Q: The target is a DUF6148 family protein from Bacillales, with this sequence: MSNIKNELVDAQEMLKLWRDAEKNLASGRVKSYAVGSRNLTYLDLKEITERITYWENKVKKLKILASGRQIRRAKRFIPRDL
The binder is a nanobody, numbered sequentially along the chain, which starts as: QVQLQESGGGTVQPGGSLKLSCSAAPEYANRLQNAGWFRQAPGQEREFVAGIRWFTGRTYYADSVKGRFTISRDNAMNAVYLQMNSVKAEDTAVYYCAASESLDFSPPPEEWDYWGQGTQVTVSS
Where do the two meet?

A: The modelled site lies mostly on two helical stretches of the target. One offers Asn6, Glu7, Val9, Asp10, Glu13, Met14, Leu17 and Trp18; the other offers Glu50, Arg51, Tyr54, Trp55 and Lys58. Val35, Gly36, Ser37 and Arg38 lie between them in sequence. The binder's CDR2 covers much of the first stretch: Arg53 forms a salt bridge with target Asp10, Phe55 sits against Met14, Trp18, Val35 and Gly36, Thr56 touches Glu13 and Met14, and Arg58 pairs with Glu13. In CDR3, Leu103 rests on Tyr54 and Trp55, Asp104 pairs with Lys58, and Phe105 meets Asn6, Glu7 and Asp10. CDR1 adds Asn30, against Arg38. Every structure here, and every gain, loss or tie, is a computed estimate, not a measurement.

Q: Explain what N30G/W54L/T56S does to the binding of the binder.

A: It is predicted to impair binding severely, so the template stays. In the template, binder Asn30 touches target Arg38, Trp54 only grazes Ser37, and Thr56 contacts Glu13 and Met14. The mutations shrink all three side chains, and lost contact at 30 and 56 may contribute. The variant's pose is too uncertain to show which one matters.

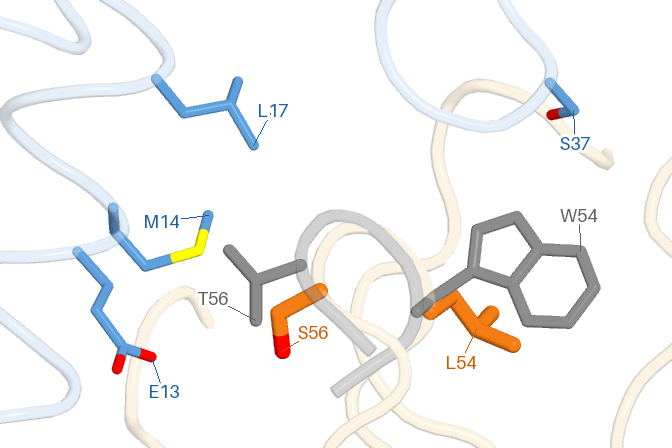
W54L and T56S, old side chains gray and new ones orange, with target Glu13, Met14, Leu17 and Ser37 in blue. Throughout, dashed lines are the polar contacts of just the one model drawn; only those that persist from model to model count as bonds in the text.

Q: If the binder carried T56L/R58Q/L103V, would its binding to the target get stronger?

A: No, it would weaken greatly, by the prediction, and the template is kept. Thr56 sits by target Glu13 and Met14, Arg58 forms a salt bridge with Glu13, and Leu103 covers Tyr54 and Trp55. Glutamine is uncharged, so R58Q gives up that salt bridge, a likely part of the cost. With three mutations together and no reliable pose, the shares can't be divided.

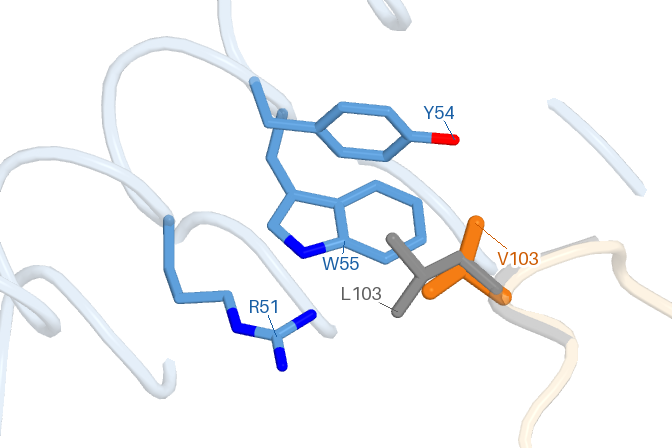
L103V, with the variant laid onto the earlier design's pose, near target Arg51, Tyr54 and Trp55.

Q: What does N30W do to affinity for the target?

A: It reduces it, in the prediction, and the template is unchanged. Asn30, in CDR1, lies against target Arg38, and Trp30 is modelled against the same residue. The much larger aromatic ring therefore gains no new partner. The contacts don't say why it does worse; its bulk may simply fit poorly there.

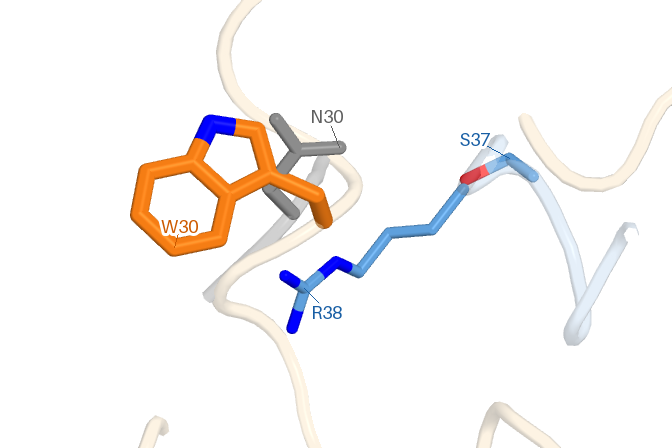
N30W, near target Ser37 and Arg38.

Q: How does the A29L/F55V/T56L/D104S variant compare with the template in its affinity for the target?

A: It falls far short of the template, as modelled, and isn't carried forward. Ala29 barely reaches target Ser37, but the other three positions do more: Phe55 lies on Met14, Trp18, Val35 and Gly36, Thr56 on Glu13 and Met14, and Asp104 pairs with Lys58. Valine is smaller than phenylalanine and not aromatic, while serine can't supply aspartate's charge. Either change could hurt, but no single mutation can be blamed.

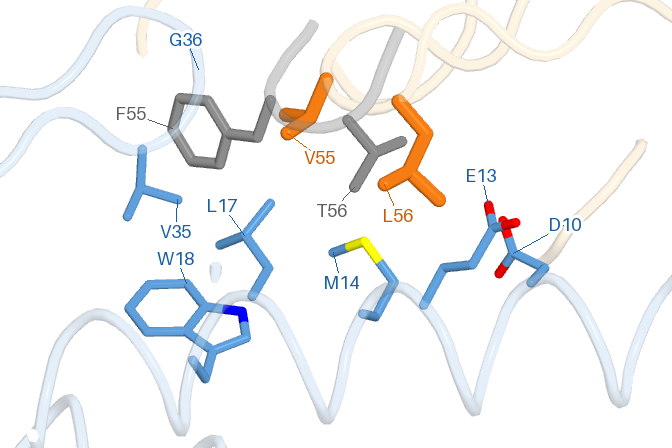
F55V and T56L, near target Asp10, Glu13, Met14, Leu17, Trp18, Val35 and Gly36.

Q: How does R53A/L103A/D104G/F105L change affinity for the target?

A: It probably lowers it a great deal, and the template stands. These mutations strip back four contacts at once. Arg53 and Asp104 hold salt bridges with target Asp10 and Lys58, Leu103 covers Tyr54 and Trp55, and Phe105 touches Asn6, Glu7 and Asp10. Alanine and glycine can replace neither the charge nor the bulk, which plausibly explains much of the loss, though not how it is split.

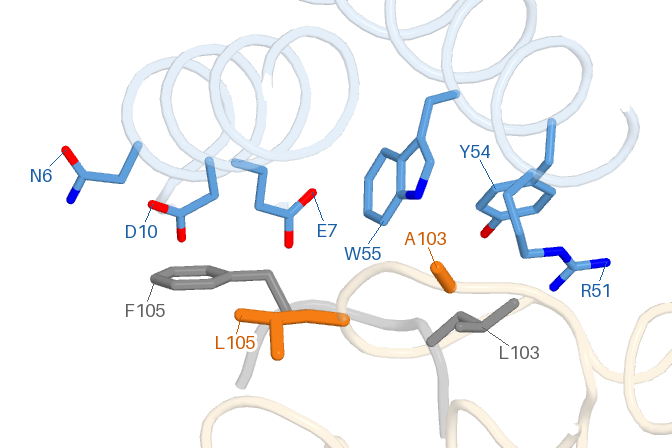
L103A and F105L, near target Asn6, Glu7, Asp10, Arg51, Tyr54 and Trp55.

Q: Is the R53Y/F55L/L103D/F105L variant worth synthesizing if the goal is tighter predicted binding?

A: No, it probably binds much worse, so the template remains. Tyrosine at 53 lacks the positive charge that pairs with target Asp10. Leucine replaces the aromatic rings at 55, by Met14 and Trp18, and at 105, by Asn6, Glu7 and Asp10. L103D puts a charge where leucine covered Tyr54 and Trp55. Any of these may contribute; the predicted pose is too unsure to separate them.

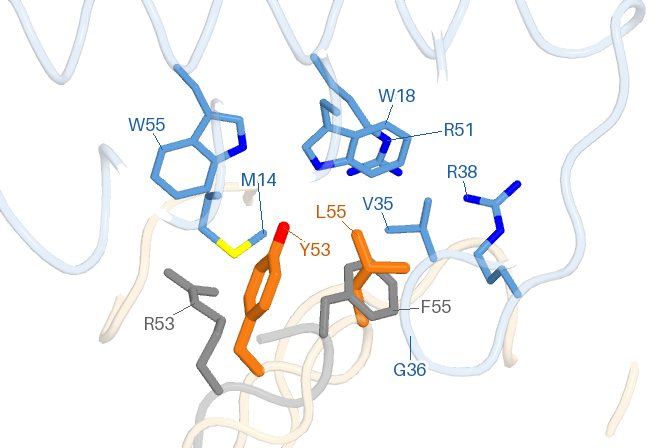
R53Y and F55L, near target Met14, Trp18, Val35, Gly36, Arg38, Arg51 and Trp55.

Q: Explain what L103V alone does to the binding of the binder.

A: It is expected to impair binding, and the template is retained. Leu103 contacts both target Tyr54 and Trp55; the smaller Val103 keeps only Tyr54. That lost contact is a likely reason. New hydrogen bonds to target Ser37, from the backbone of binder Asn75 and from Asn78, don't make up for it in the prediction. The drop is smaller than when L103V came with T56L and R58Q, which suggests those two added to that loss.

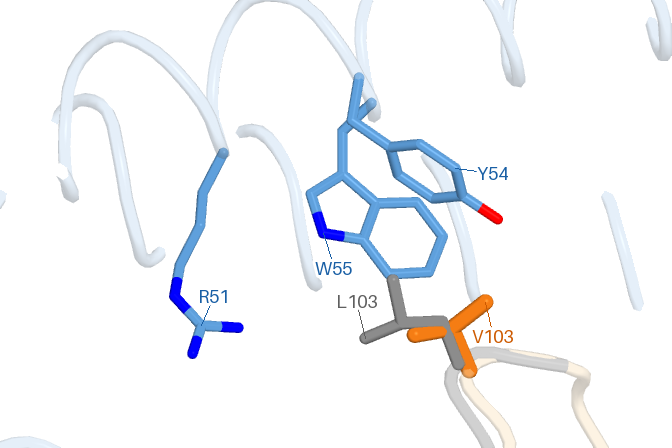
L103V, near target Arg51, Tyr54 and Trp55.

Q: If the binder carried W54L, would its binding to the target get stronger?

A: Yes, it would get stronger, by the prediction, and Leu54 joins the template. Trp54, in CDR2, barely grazes target Ser37, and Leu54 makes no steady contact at all. So the contacts don't explain the gain; they show only that little is given up. Since this mutation is predicted to help alone, the earlier failure with N30G and T56S more likely stems from those two, or from the combination.

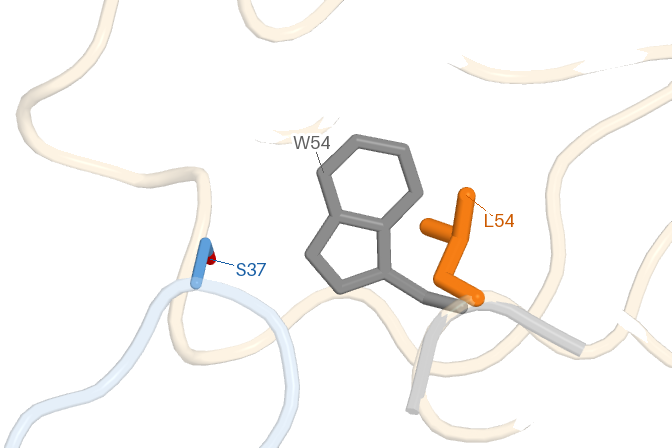
W54L, near target Ser37.

Q: What does N30R do to affinity for the target?

A: It leaves it about the same, in the prediction, so the template keeps Asn30. Arg30 still lies against target Arg38, but now brings a positive charge close to another. Contact from the longer side chain may offset that repulsion.

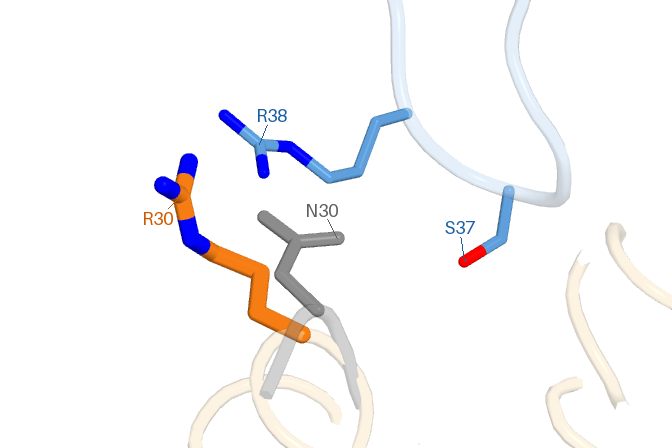
N30R, near target Ser37 and Arg38.

Q: How does the R53Y/F55T/F105L variant compare with the template in its affinity for the target?

A: It falls far short, as modelled, and is dropped. In the current template, Phe55 touches target Met14, Leu17, Trp18 and Val35, a largely hydrophobic surface that small, polar threonine should cover poorly. R53Y also removes the charge facing Asp10, and F105L removes an aromatic ring near Asn6, Glu7 and Asp10. The three effects can't be told apart.

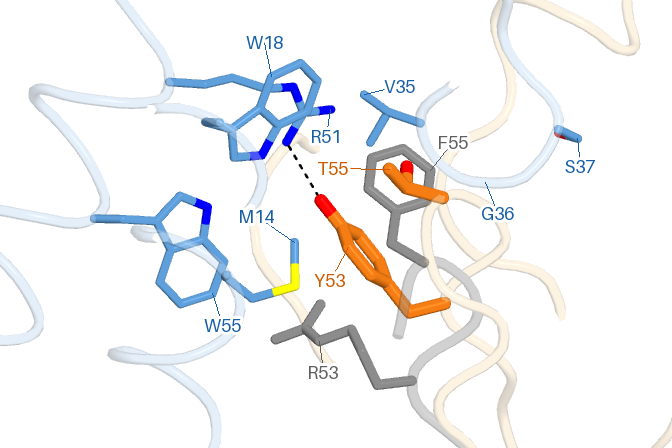
R53Y and F55T, near target Met14, Trp18, Val35, Gly36, Ser37, Arg51 and Trp55.

Q: How does R53H/F55Y/L103I/F105L change affinity for the target?

A: It probably lowers it sharply, and the template is unchanged. F55Y keeps an aromatic ring by target Met14, Leu17, Trp18 and Val35, and L103I keeps a hydrophobic side chain by Arg51, Tyr54 and Trp55. Histidine, though, is a shorter and less reliably charged partner for Asp10 than arginine, so R53H may be costly. That is only a suspicion, because F105L changes too and the pose is unclear.

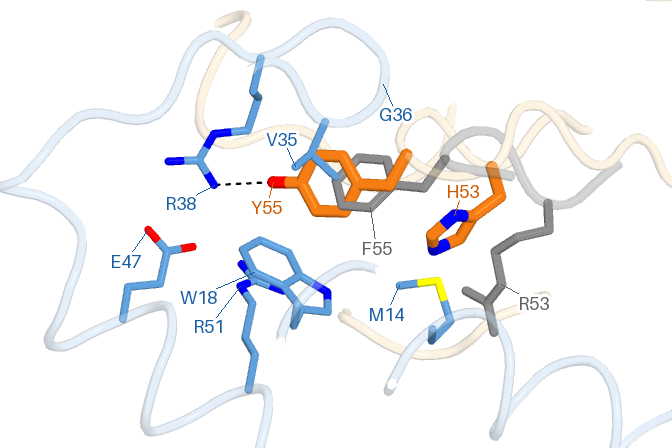
R53H and F55Y, near target Met14, Trp18, Val35, Gly36, Arg38, Glu47 and Arg51.

Q: Is the Q33W variant worth synthesizing if the goal is a stronger predicted affinity?

A: No, it probably binds much worse, and the template keeps Gln33. This CDR1 residue only grazes target Met14, so little contact is at stake. The size of the drop points to tryptophan itself, whose bulk may not fit there, but without a dependable pose that stays a guess.

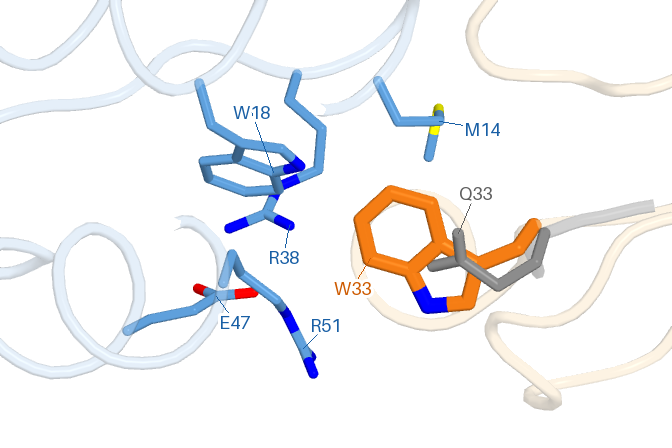
Q33W, near target Met14, Trp18, Arg38, Glu47 and Arg51.

Q: Explain what N30R/Q33E/R58F/L103R does to the binding of the binder.

A: It is predicted to enhance binding, and all four mutations enter the template. Glu33 forms a salt bridge with target Arg51, where Gln33 only grazed Met14. Arg103 pairs with Glu50 and still covers Arg51, Tyr54 and Trp55, despite the like charge of Arg51. Phe58 gives up arginine's salt bridge with Glu13 but contacts Asn6, Val9 and Asp10. The new charge pairs may drive the gain. N30R was neutral alone, so it is a less likely source, but the other three aren't separated.

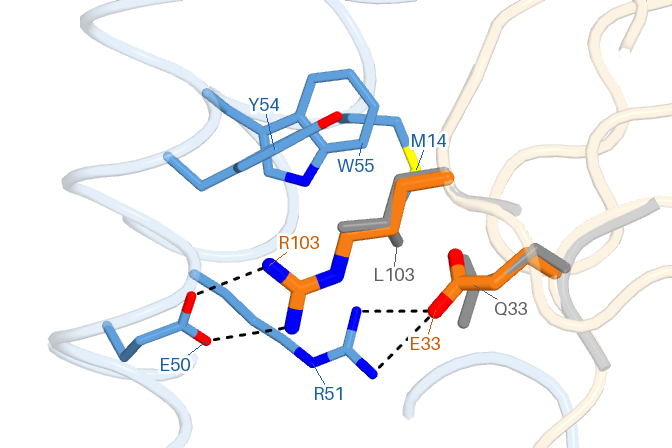
Q33E and L103R, near target Met14, Glu50, Arg51, Tyr54 and Trp55.

Q: If the binder carried F55Y/P108S/E111G, would its binding to the target get stronger?

A: Yes, it would get stronger, by the prediction, and the three mutations are carried forward. Tyr55 keeps Phe55's contacts with target Met14, Trp18, Val35 and Arg38 and adds a hydrogen bond to Arg38, a plausible source of the gain. Positions 108 and 111, in CDR3, make no steady target contact before or after. Elsewhere, binder Tyr60 now hydrogen-bonds to Asp10 and Asp104 to Tyr54, while Phe105 loses its contacts with Asn6, Glu7 and Asp10. The credit remains shared.

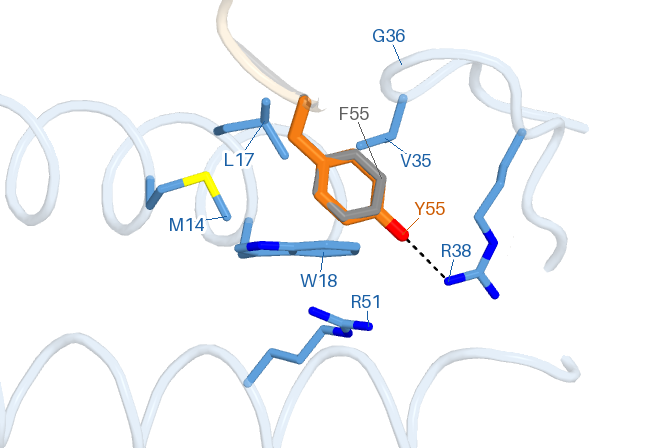
F55Y, near target Met14, Leu17, Trp18, Val35, Gly36, Arg38 and Arg51.

Q: What does R30H/R53K/Y55F do to affinity for the target?

A: It reduces it greatly, in the prediction, so the template holds. His30 barely reaches target Ser37 and Arg38. Lys53 keeps the salt bridge with Asp10 but loses Trp55, and Phe55 lacks the hydroxyl group behind the hydrogen bond to Arg38. Binder Arg103 also loses its salt bridge with Glu50. These polar losses may outweigh the new contacts with Met1, Ser2 and Glu13, but the mutations can't be ranked.

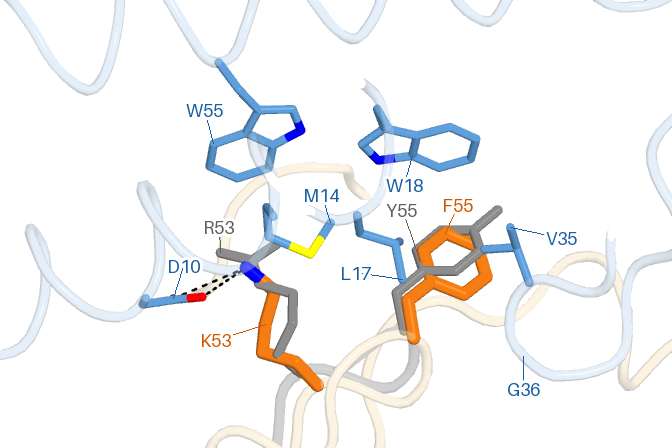
R53K and Y55F, near target Asp10, Met14, Leu17, Trp18, Val35, Gly36 and Trp55.

Q: How does the Y55W/Y60H/R103F variant compare with the template in its affinity for the target?

A: It falls short of the template, as modelled, and isn't adopted. Trp55 still touches target Trp18, Val35 and Arg38 and reaches Leu40, but loses Met14 and the hydrogen bond to Arg38. His60 keeps its contacts with Asp10. Phe103 stays near Glu50, Arg51 and Tyr54, yet has no charge to pair with Glu50, a probable part of the cost. The three mutations aren't separated.

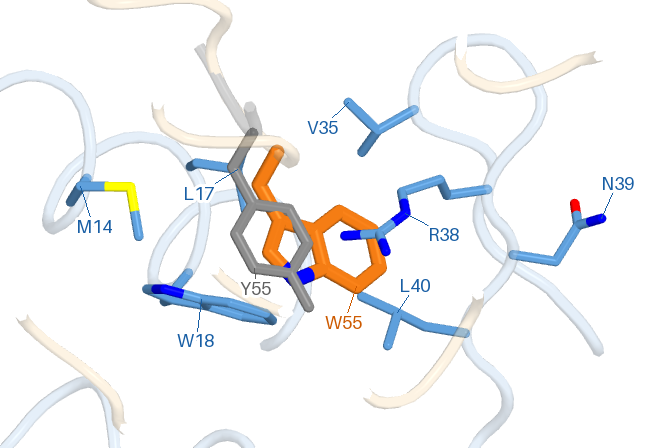
Y55W, near target Met14, Leu17, Trp18, Val35, Arg38, Asn39 and Leu40.

Q: Which design comes out best overall?

A: The template formed by F55Y/P108S/E111G, which also carries W54L and N30R/Q33E/R58F/L103R. It is predicted to bind far better than the starting nanobody, and its sequence is: QVQLQESGGGTVQPGGSLKLSCSAAPEYARRLENAGWFRQAPGQEREFVAGIRLYTGFTYYADSVKGRFTISRDNAMNAVYLQMNSVKAEDTAVYYCAASESRDFSPSPEGWDYWGQGTQVTVSS

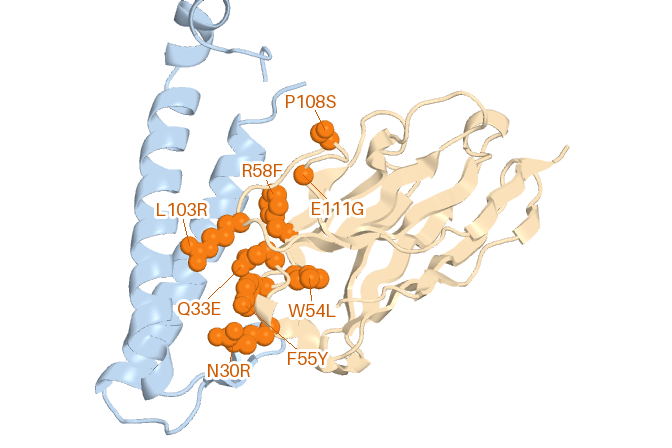
The whole final complex, target pale blue and binder pale orange, with side chains that differ from the start as orange spheres.

Q: What does this target want from a binder?

A: The predictions favor charges matched to the target's own. Arg53 faces Asp10, and every replacement tried there came in a group that lost badly, so keeping it is prudent, if unproven. Asp104 faces Lys58, and its two replacements also fell in losing groups. Glu33 pairs with Arg51, while tryptophan at 33 is predicted to fail by itself.

Position 55 wants a large aromatic side chain over Met14, Trp18 and Val35. Tyrosine looks best because it can also hydrogen-bond to Arg38; the smaller valine, leucine and threonine appear only in losing groups. Position 103 should cover Tyr54 and neighboring Trp55. Leucine does that better than valine, and arginine can add a pair with Glu50. At 58, phenylalanine against Asn6, Val9 and Asp10 belongs to a winning group, and Tyr60 adds a bond to Asp10. Thr56 is best left alone, since serine and leucine appear only in losing groups.

Avoid tryptophan at 30, where arginine is merely tolerated beside Arg38. Trimming Trp54 to leucine is predicted to help, though the contacts don't show why. Phe105 is less clear: leucine there always came with heavy predicted losses, yet the best design no longer relies on that residue's contacts.